Designing a nanobody against a SocA-like Panacea domain protein

The target is an antitoxin SocA-like Panacea domain-containing protein from an unclassified member of Candidatus Bathyarchaeota. The sequence may represent just one domain.

Target sequence: MAENLDLALLLAVFSAERGIRIEGRTRIQKLVCLLQYADGIPFSFSFKPYYYGPFSDDLSDSINSLVGMRLIRETVTPTLYRSYRYDYELTEEGRRLLGRMEAQNEELTGRISRRVREYDDYNTSVLVRMAKEISGIPSIRG

The site is mostly helical and runs chiefly from Arg114 to Ile134, with Tyr122 and Asn123 in a loop. The binder is a 114-residue nanobody, numbered sequentially along its chain.

Starting nanobody: QVQLVESGGGLVQAGGSLRLSCAASGSIAGAVVAGWYRQAPGKQRELVAAIFLSGTIDYADSVKGRFTLSRDNAKNTVYLQMNSLKPEDTAVYYCNVYIGRSYWGQGTQVTVSS

Predicted starting complex, target first:
């Protein structure tokens, strides 16, 4: 049940518009870290130190699961500097599932949407530092 | 609920200086991040400078060495000293403070003439 809750809450993150266009996976990692540690969203992810701040392997696994379940669609586009842009879009099935969860968890999914939109105003480097400050989890090698 | 009021914007000649102030209606001592963003017409809002709870300050590359961010917690005020201004610094400057949630000011116009 907790595992299913994590997936449902992630659908709400990707539904909040700015989540569709996520610049590399660094941004989604920091966004979810902030939601969990600062905003009281009941994710169950384990975050650890990483080069670009807090990182969660089980969050990465959950995103891969949503893609594999065809609840979200991942598009990977190369950029000019040997990096990748990851764009995520809810599928029709993903949107139907989110709709059911929203009916059952309206306050929580609404809170996720509001907080995600607030974080959309910050670039990734600021989000990395905010995540470190709020979680207390440092970067490896600064 | 925190309200942020910016002041100090205006018209200035290239090479000149301005000091922006952002007065908060409540304590900002616990703010995780406080700083300034700017937005030129037709462009996305971009970071100018941010100071974090740890005291670390990040500057945009385009302003590094010319702008200085500071915070006076006793006065609940965030300052941006802008020196050696260039026409490309022309924008609306927004104060931002994250303390429990994100707060933004209404913005102050800075116009740098050549």

All structures here are computer models, and every effect on binding is predicted from them rather than measured. Each step makes one swap in the working design, the best so far, and is compared with it.

Q: What does S54I, in the binder's CDR2, do?

A: It is predicted to bind more weakly. Ser54 hydrogen-bonds to the target's Glu133 through both backbone and side chain, while isoleucine only rests against it. A hydrocarbon is probably a poor partner for that carboxylate, and serine stays.

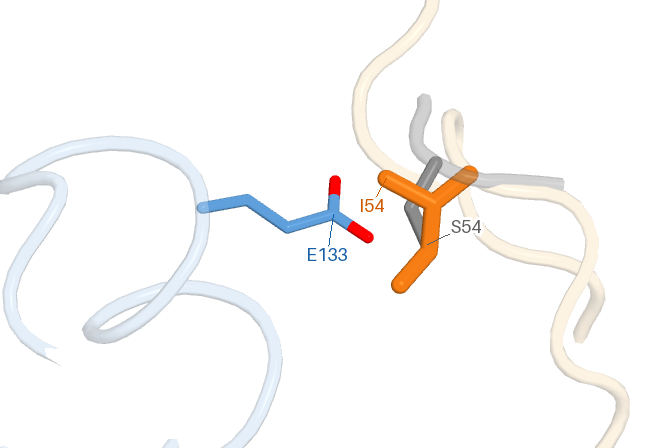
S54I beside the target's Glu133, with the old side chain gray, the new one orange and target residues blue. These views use one predicted model apiece and draw its polar contacts as dashes; the description keeps to bonds found in a majority of the models.

Q: How does N96V, in CDR3, fare?

A: The variant is predicted to bind far more tightly. Asn96 touches the target's Tyr122 and hydrogen-bonds to it, and valine keeps only the nonpolar contact. Elsewhere, the binder's Tyr37 gains hydrogen bonds to the backbone and side chain of the target's Asn123, and the binder's Val33 meets the target's Val126. A compact nonpolar group may suit the tyrosine ring and let its neighbors settle. N96V joins the working design.

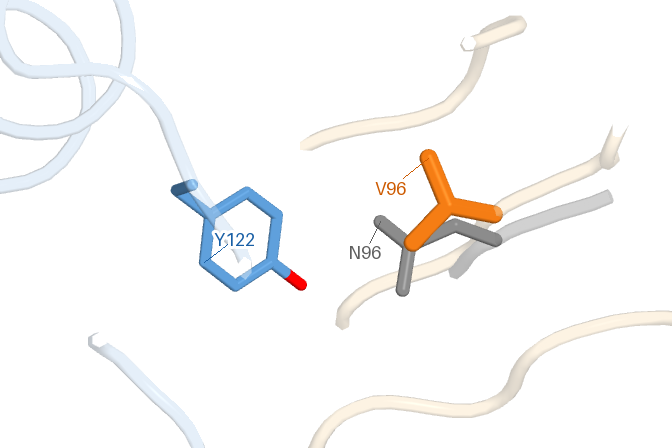
N96V with the target's Tyr122.

Q: What about Y98V, also in CDR3?

A: Predicted binding is much weaker. Tyr98 hydrogen-bonds to the target's Arg115 and Tyr119 and lies against Tyr119, Met130 and Ile134. With valine, the model finds no reliable placement for the binder. Valine has no polar group to offer Arg115, which may be part of the cost.

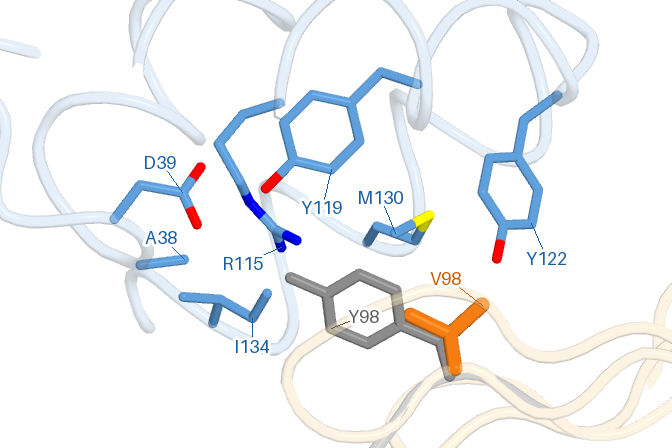
Y98V laid onto the earlier pose, among target residues including Arg115, Tyr119, Met130 and Ile134.

Q: What follows from F52Y, which adds a hydroxyl in CDR2?

A: This design is expected to bind far more weakly. Phe52 lies against the target's Val126, Arg129 and Glu133. Tyr52 turns up on another surface, hydrogen-bonding to the backbone of Met69 and touching Leu71 and Glu93, and the binder's Tyr37 loses its bond to the Asn123 backbone. The original spot may have no room for the hydroxyl.

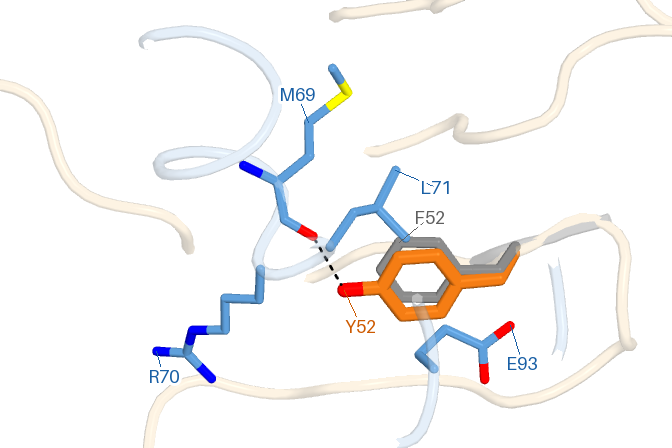
F52Y near the target's Met69, Leu71 and Glu93, with the old binder laid onto the new pose.

Q: And V33W, in CDR1?

A: Much weaker binding is predicted. Val33 sits against the target's Val126 and Met130, whereas the tryptophan variant has no dependable pose. An indole is plausibly too bulky for this nonpolar patch.

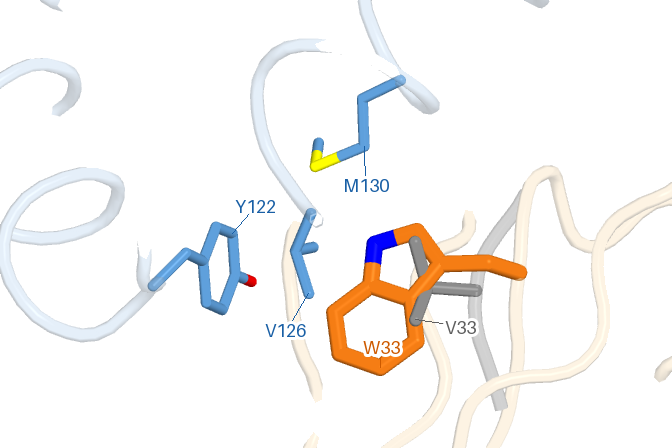
V33W with the target's Tyr122, Val126 and Met130.

Q: What happens with S102K, in CDR3?

A: The nanobody is predicted to bind much more weakly. Ser102 hydrogen-bonds through its backbone to the target's Glu118, and both touches and hydrogen-bonds to Tyr122. Lysine might seem a match for the acidic Glu118 and Asp121, but no trustworthy complex emerges. Its length may be the obstacle.

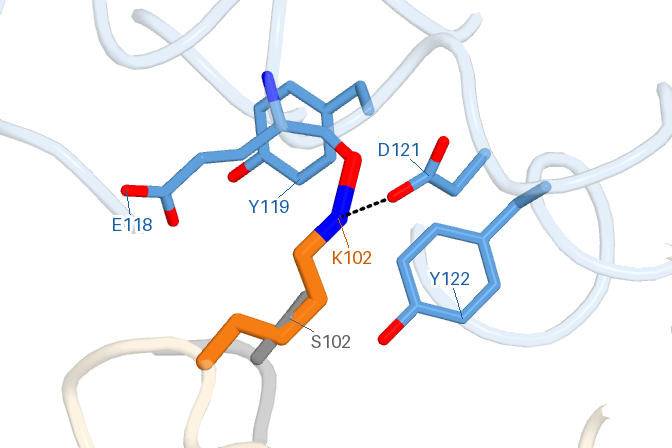
S102K with the target's Glu118, Tyr119, Asp121 and Tyr122.

Q: What of the opposite charge, S102E?

A: It too is predicted to bind far more weakly. Serine's links to Glu118 and Tyr122 again give way to an uncertain pose. Since both charges fare badly, the size of the side chain or the lost hydroxyl is a likelier explanation than the sign of the charge.

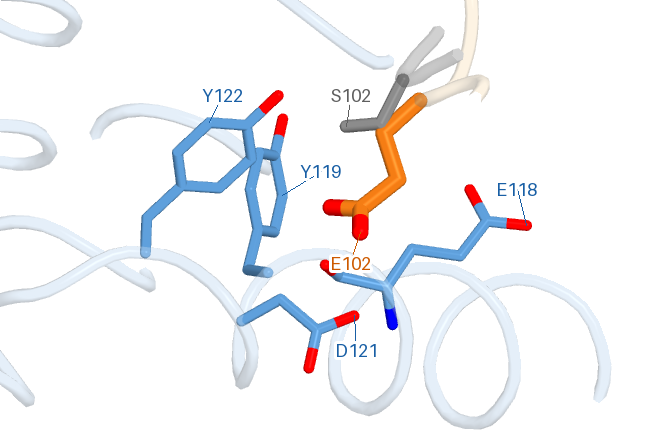
S102E with the target's Glu118, Tyr119, Asp121 and Tyr122.

Q: How does D58Y, in CDR2, compare?

A: Computed binding becomes much weaker. Asp58 forms a salt bridge with the target's Arg129, while tyrosine finds no lasting partner. The binder's Tyr37 trades its hydrogen bonds to Asn123 for one to the Asp121 backbone, and its Val33 leaves Val126. New contacts from the binder's Tyr98 to Tyr122 and Ser102 to Glu118 do not compensate. The charge pair probably helps hold the interface in register.

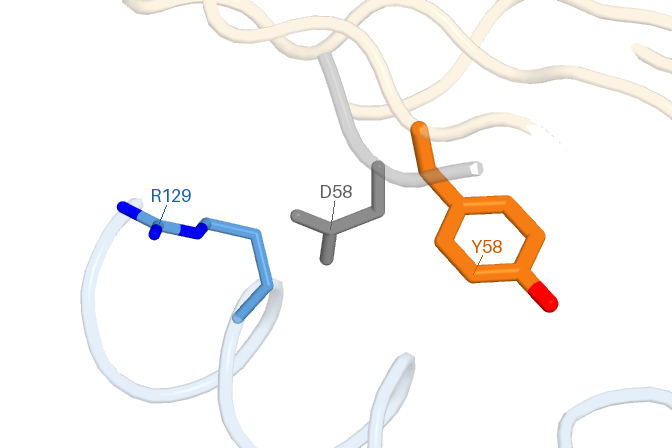
D58Y with the target's Arg129.

Q: What does the polar swap S54N bring?

A: It is predicted to bind far more weakly. The pose changes, and in place of serine's hydrogen bonds to Glu133, asparagine merely grazes the target's Arg100 and Gln104. Taken with S54I, this suggests that the position needs serine's small size and hydroxyl, and that polarity alone is not enough.

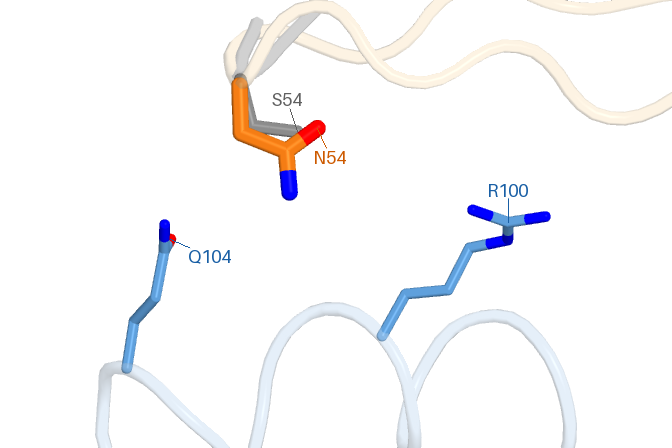
S54N near the target's Arg100 and Gln104, with the old binder laid onto the new pose.

Q: Where does the uncharged S102M lead?

A: Far weaker binding is the prediction. Serine's contacts with Glu118 and Tyr122 give way to a binder that cannot be placed with confidence. Methionine is long like lysine and glutamate, so the trouble evidently extends beyond charge.

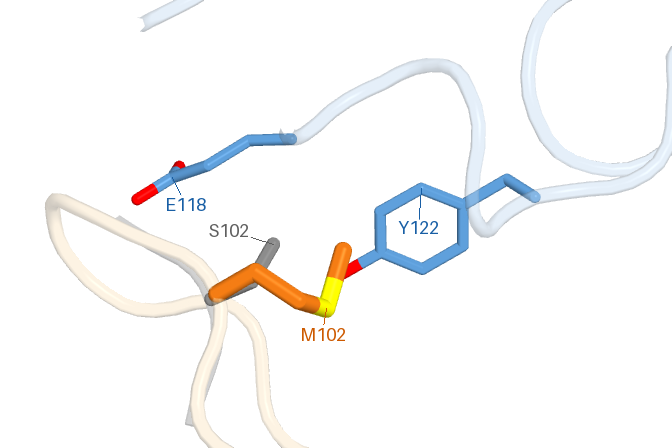
S102M laid onto the earlier pose, with the target's Glu118 and Tyr122.

Q: What does V32I do in CDR1?

A: Predicted binding is about the same. Val32 touches the target's Met130, Glu133 and Ile134, and isoleucine keeps the two nonpolar partners. Either branched side chain seems to serve, and the working design retains valine.

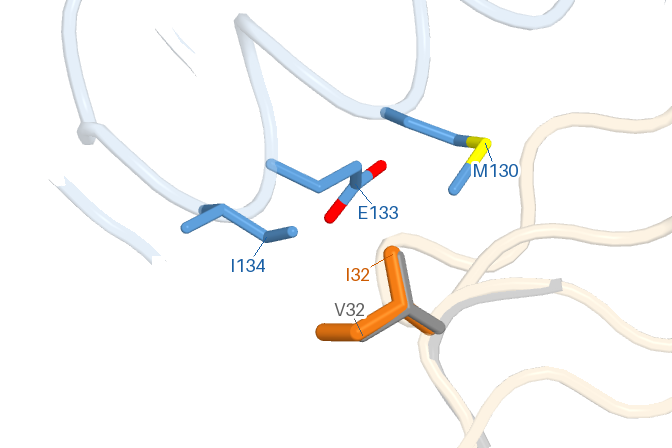
V32I with the target's Met130, Glu133 and Ile134.

Q: And removing a side chain, with S102G?

A: The variant is expected to bind much more weakly. Glycine keeps the backbone hydrogen bond to the target's Glu118 but loses serine's hold on Tyr122. The binder's Tyr98 now touches Tyr122, while its Tyr37 loses the Asn123 backbone. Smallness is therefore not sufficient: the hydroxyl probably matters, and glycine may also loosen the loop.

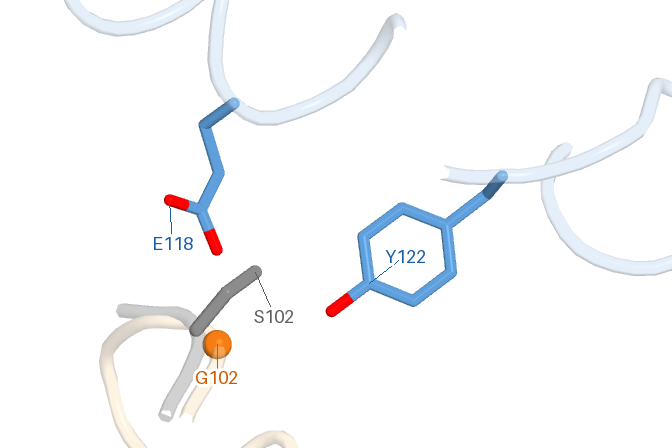
S102G with the target's Glu118 and Tyr122.

Q: What comes of L53N, in CDR2?

A: It is predicted to bind about as tightly as the working design. Leu53 only brushes the target's Glu133, and Asn53 hydrogen-bonds to it through the backbone, while the binder's Val33 loses touch with Val126. The new bond does not use the side chain, which may explain why its identity matters little. The swap is not kept.

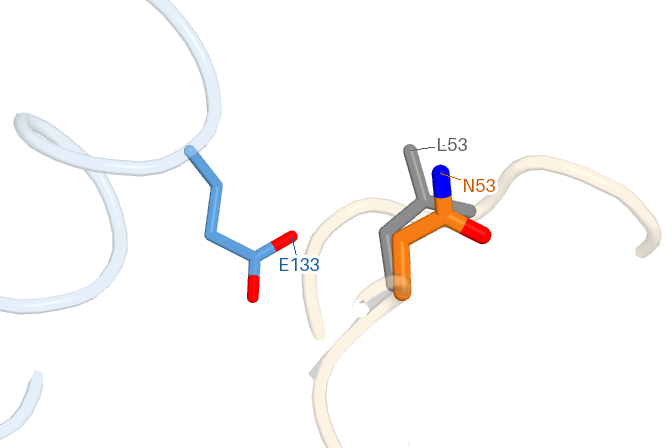
L53N with the target's Glu133.

Q: How about L53M?

A: Expected binding is essentially unchanged. Methionine skims Glu133 as leucine does, and Val33 again leaves Val126. Position 53 looks like a tolerant edge of the interface, and leucine remains.

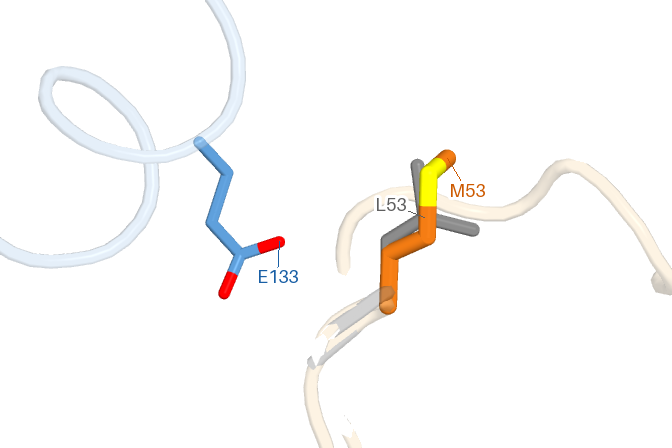
L53M with the target's Glu133.

Q: What does Y98D, in CDR3, do?

A: The design is predicted to bind more tightly. Tyrosine's hydrogen bond to the target's Arg115 becomes a salt bridge. Aspartate gives up Tyr119 and Ile134 but still touches Met130, and now meets and hydrogen-bonds to Tyr122. The binder's Phe52 gains contact with Met130 and its Arg101 with Arg114 and Glu118, while Val33 slips off Val126 and Ser102 rests less against Tyr122.

The new charge pair seems to outweigh these losses and the like charge of nearby Glu118. Set beside Y98V, this suggests that a polar partner for Arg115 matters more than a ring. Y98D is carried forward.

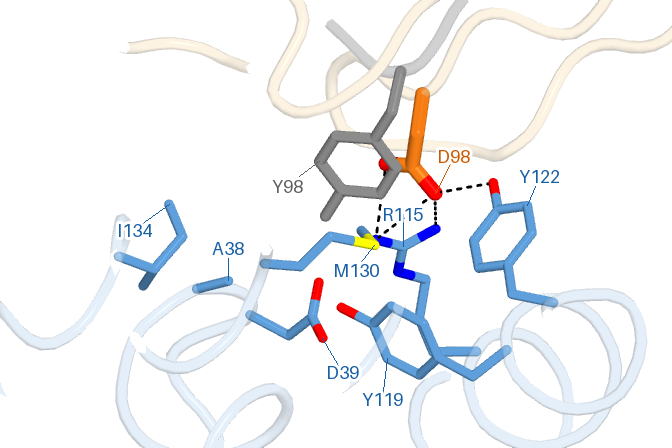
Y98D among target residues including Arg115, Tyr119, Tyr122 and Met130.

Q: How does F52I fare in CDR2?

A: Binding is predicted to be far weaker. Phe52 now spans the target's Val126, Arg129, Met130 and Glu133, and the isoleucine variant yields no convincing pose. Together with F52Y, this points to a need for a flat, wholly nonpolar ring.

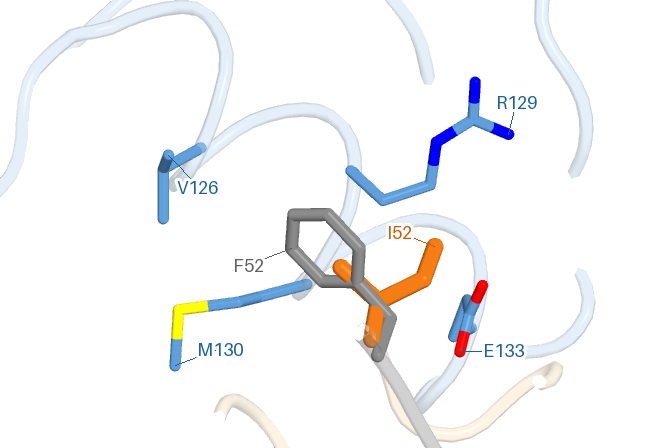
F52I laid onto the earlier pose, with the target's Val126, Arg129, Met130 and Glu133.

Q: What about S102P, in CDR3?

A: It is predicted to bind more weakly. Proline touches the target's Glu118 and Tyr122 but, lacking both a backbone NH and a hydroxyl, makes neither of serine's hydrogen bonds. The binder's Val33 regains Val126, but Asp98 loses its salt bridge to Arg115, and both Asp98 and Val32 leave Met130. Proline's compact contact with Tyr122 may soften the loss, but serine stays.

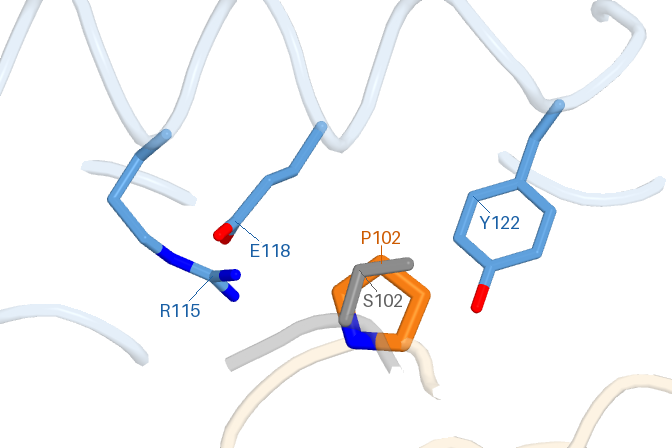
S102P with the target's Arg115, Glu118 and Tyr122.

The best design overall carries N96V and Y98D. It has a confidently modelled interface and is predicted to bind far more tightly than the starting nanobody.

Final nanobody: QVQLVESGGGLVQAGGSLRLSCAASGSIAGAVVAGWYRQAPGKQRELVAAIFLSGTIDYADSVKGRFTLSRDNAKNTVYLQMNSLKPEDTAVYYCVVDIGRSYWGQGTQVTVSS

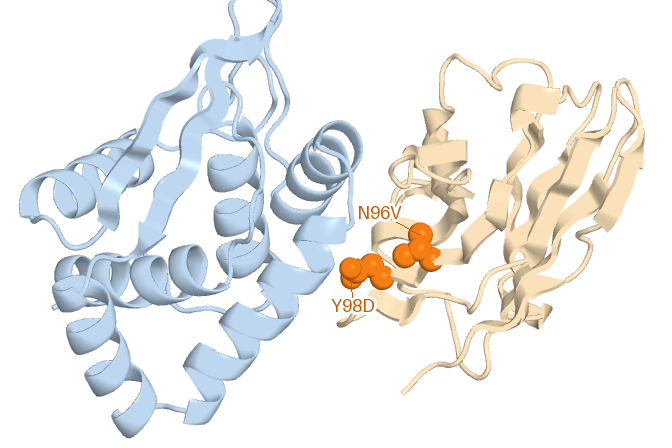
The final complex, with the target pale blue, the binder pale orange and the side chains that differ from the start as orange spheres.

So what does this target want? Around its Tyr122, the predictions favor valine over asparagine at binder position 96 and a hydrogen-bonding serine at 102. They favor aspartates at 98 and 58, paired with the target's Arg115 and Arg129. Along the target's stretch from Val126 to Ile134, they favor phenylalanine at 52, valine at 33, valine or isoleucine at 32, and serine at 54 for Glu133. The binder's Tyr37, Leu47, Arg101 and Trp104 also contact the target but are untested, while position 53 tolerates both swaps tried.

The predictions argue against great bulk at 33, a nonpolar valine at 98, trading the charge at 58 for a ring, and every replacement tried at 52, 54 and 102.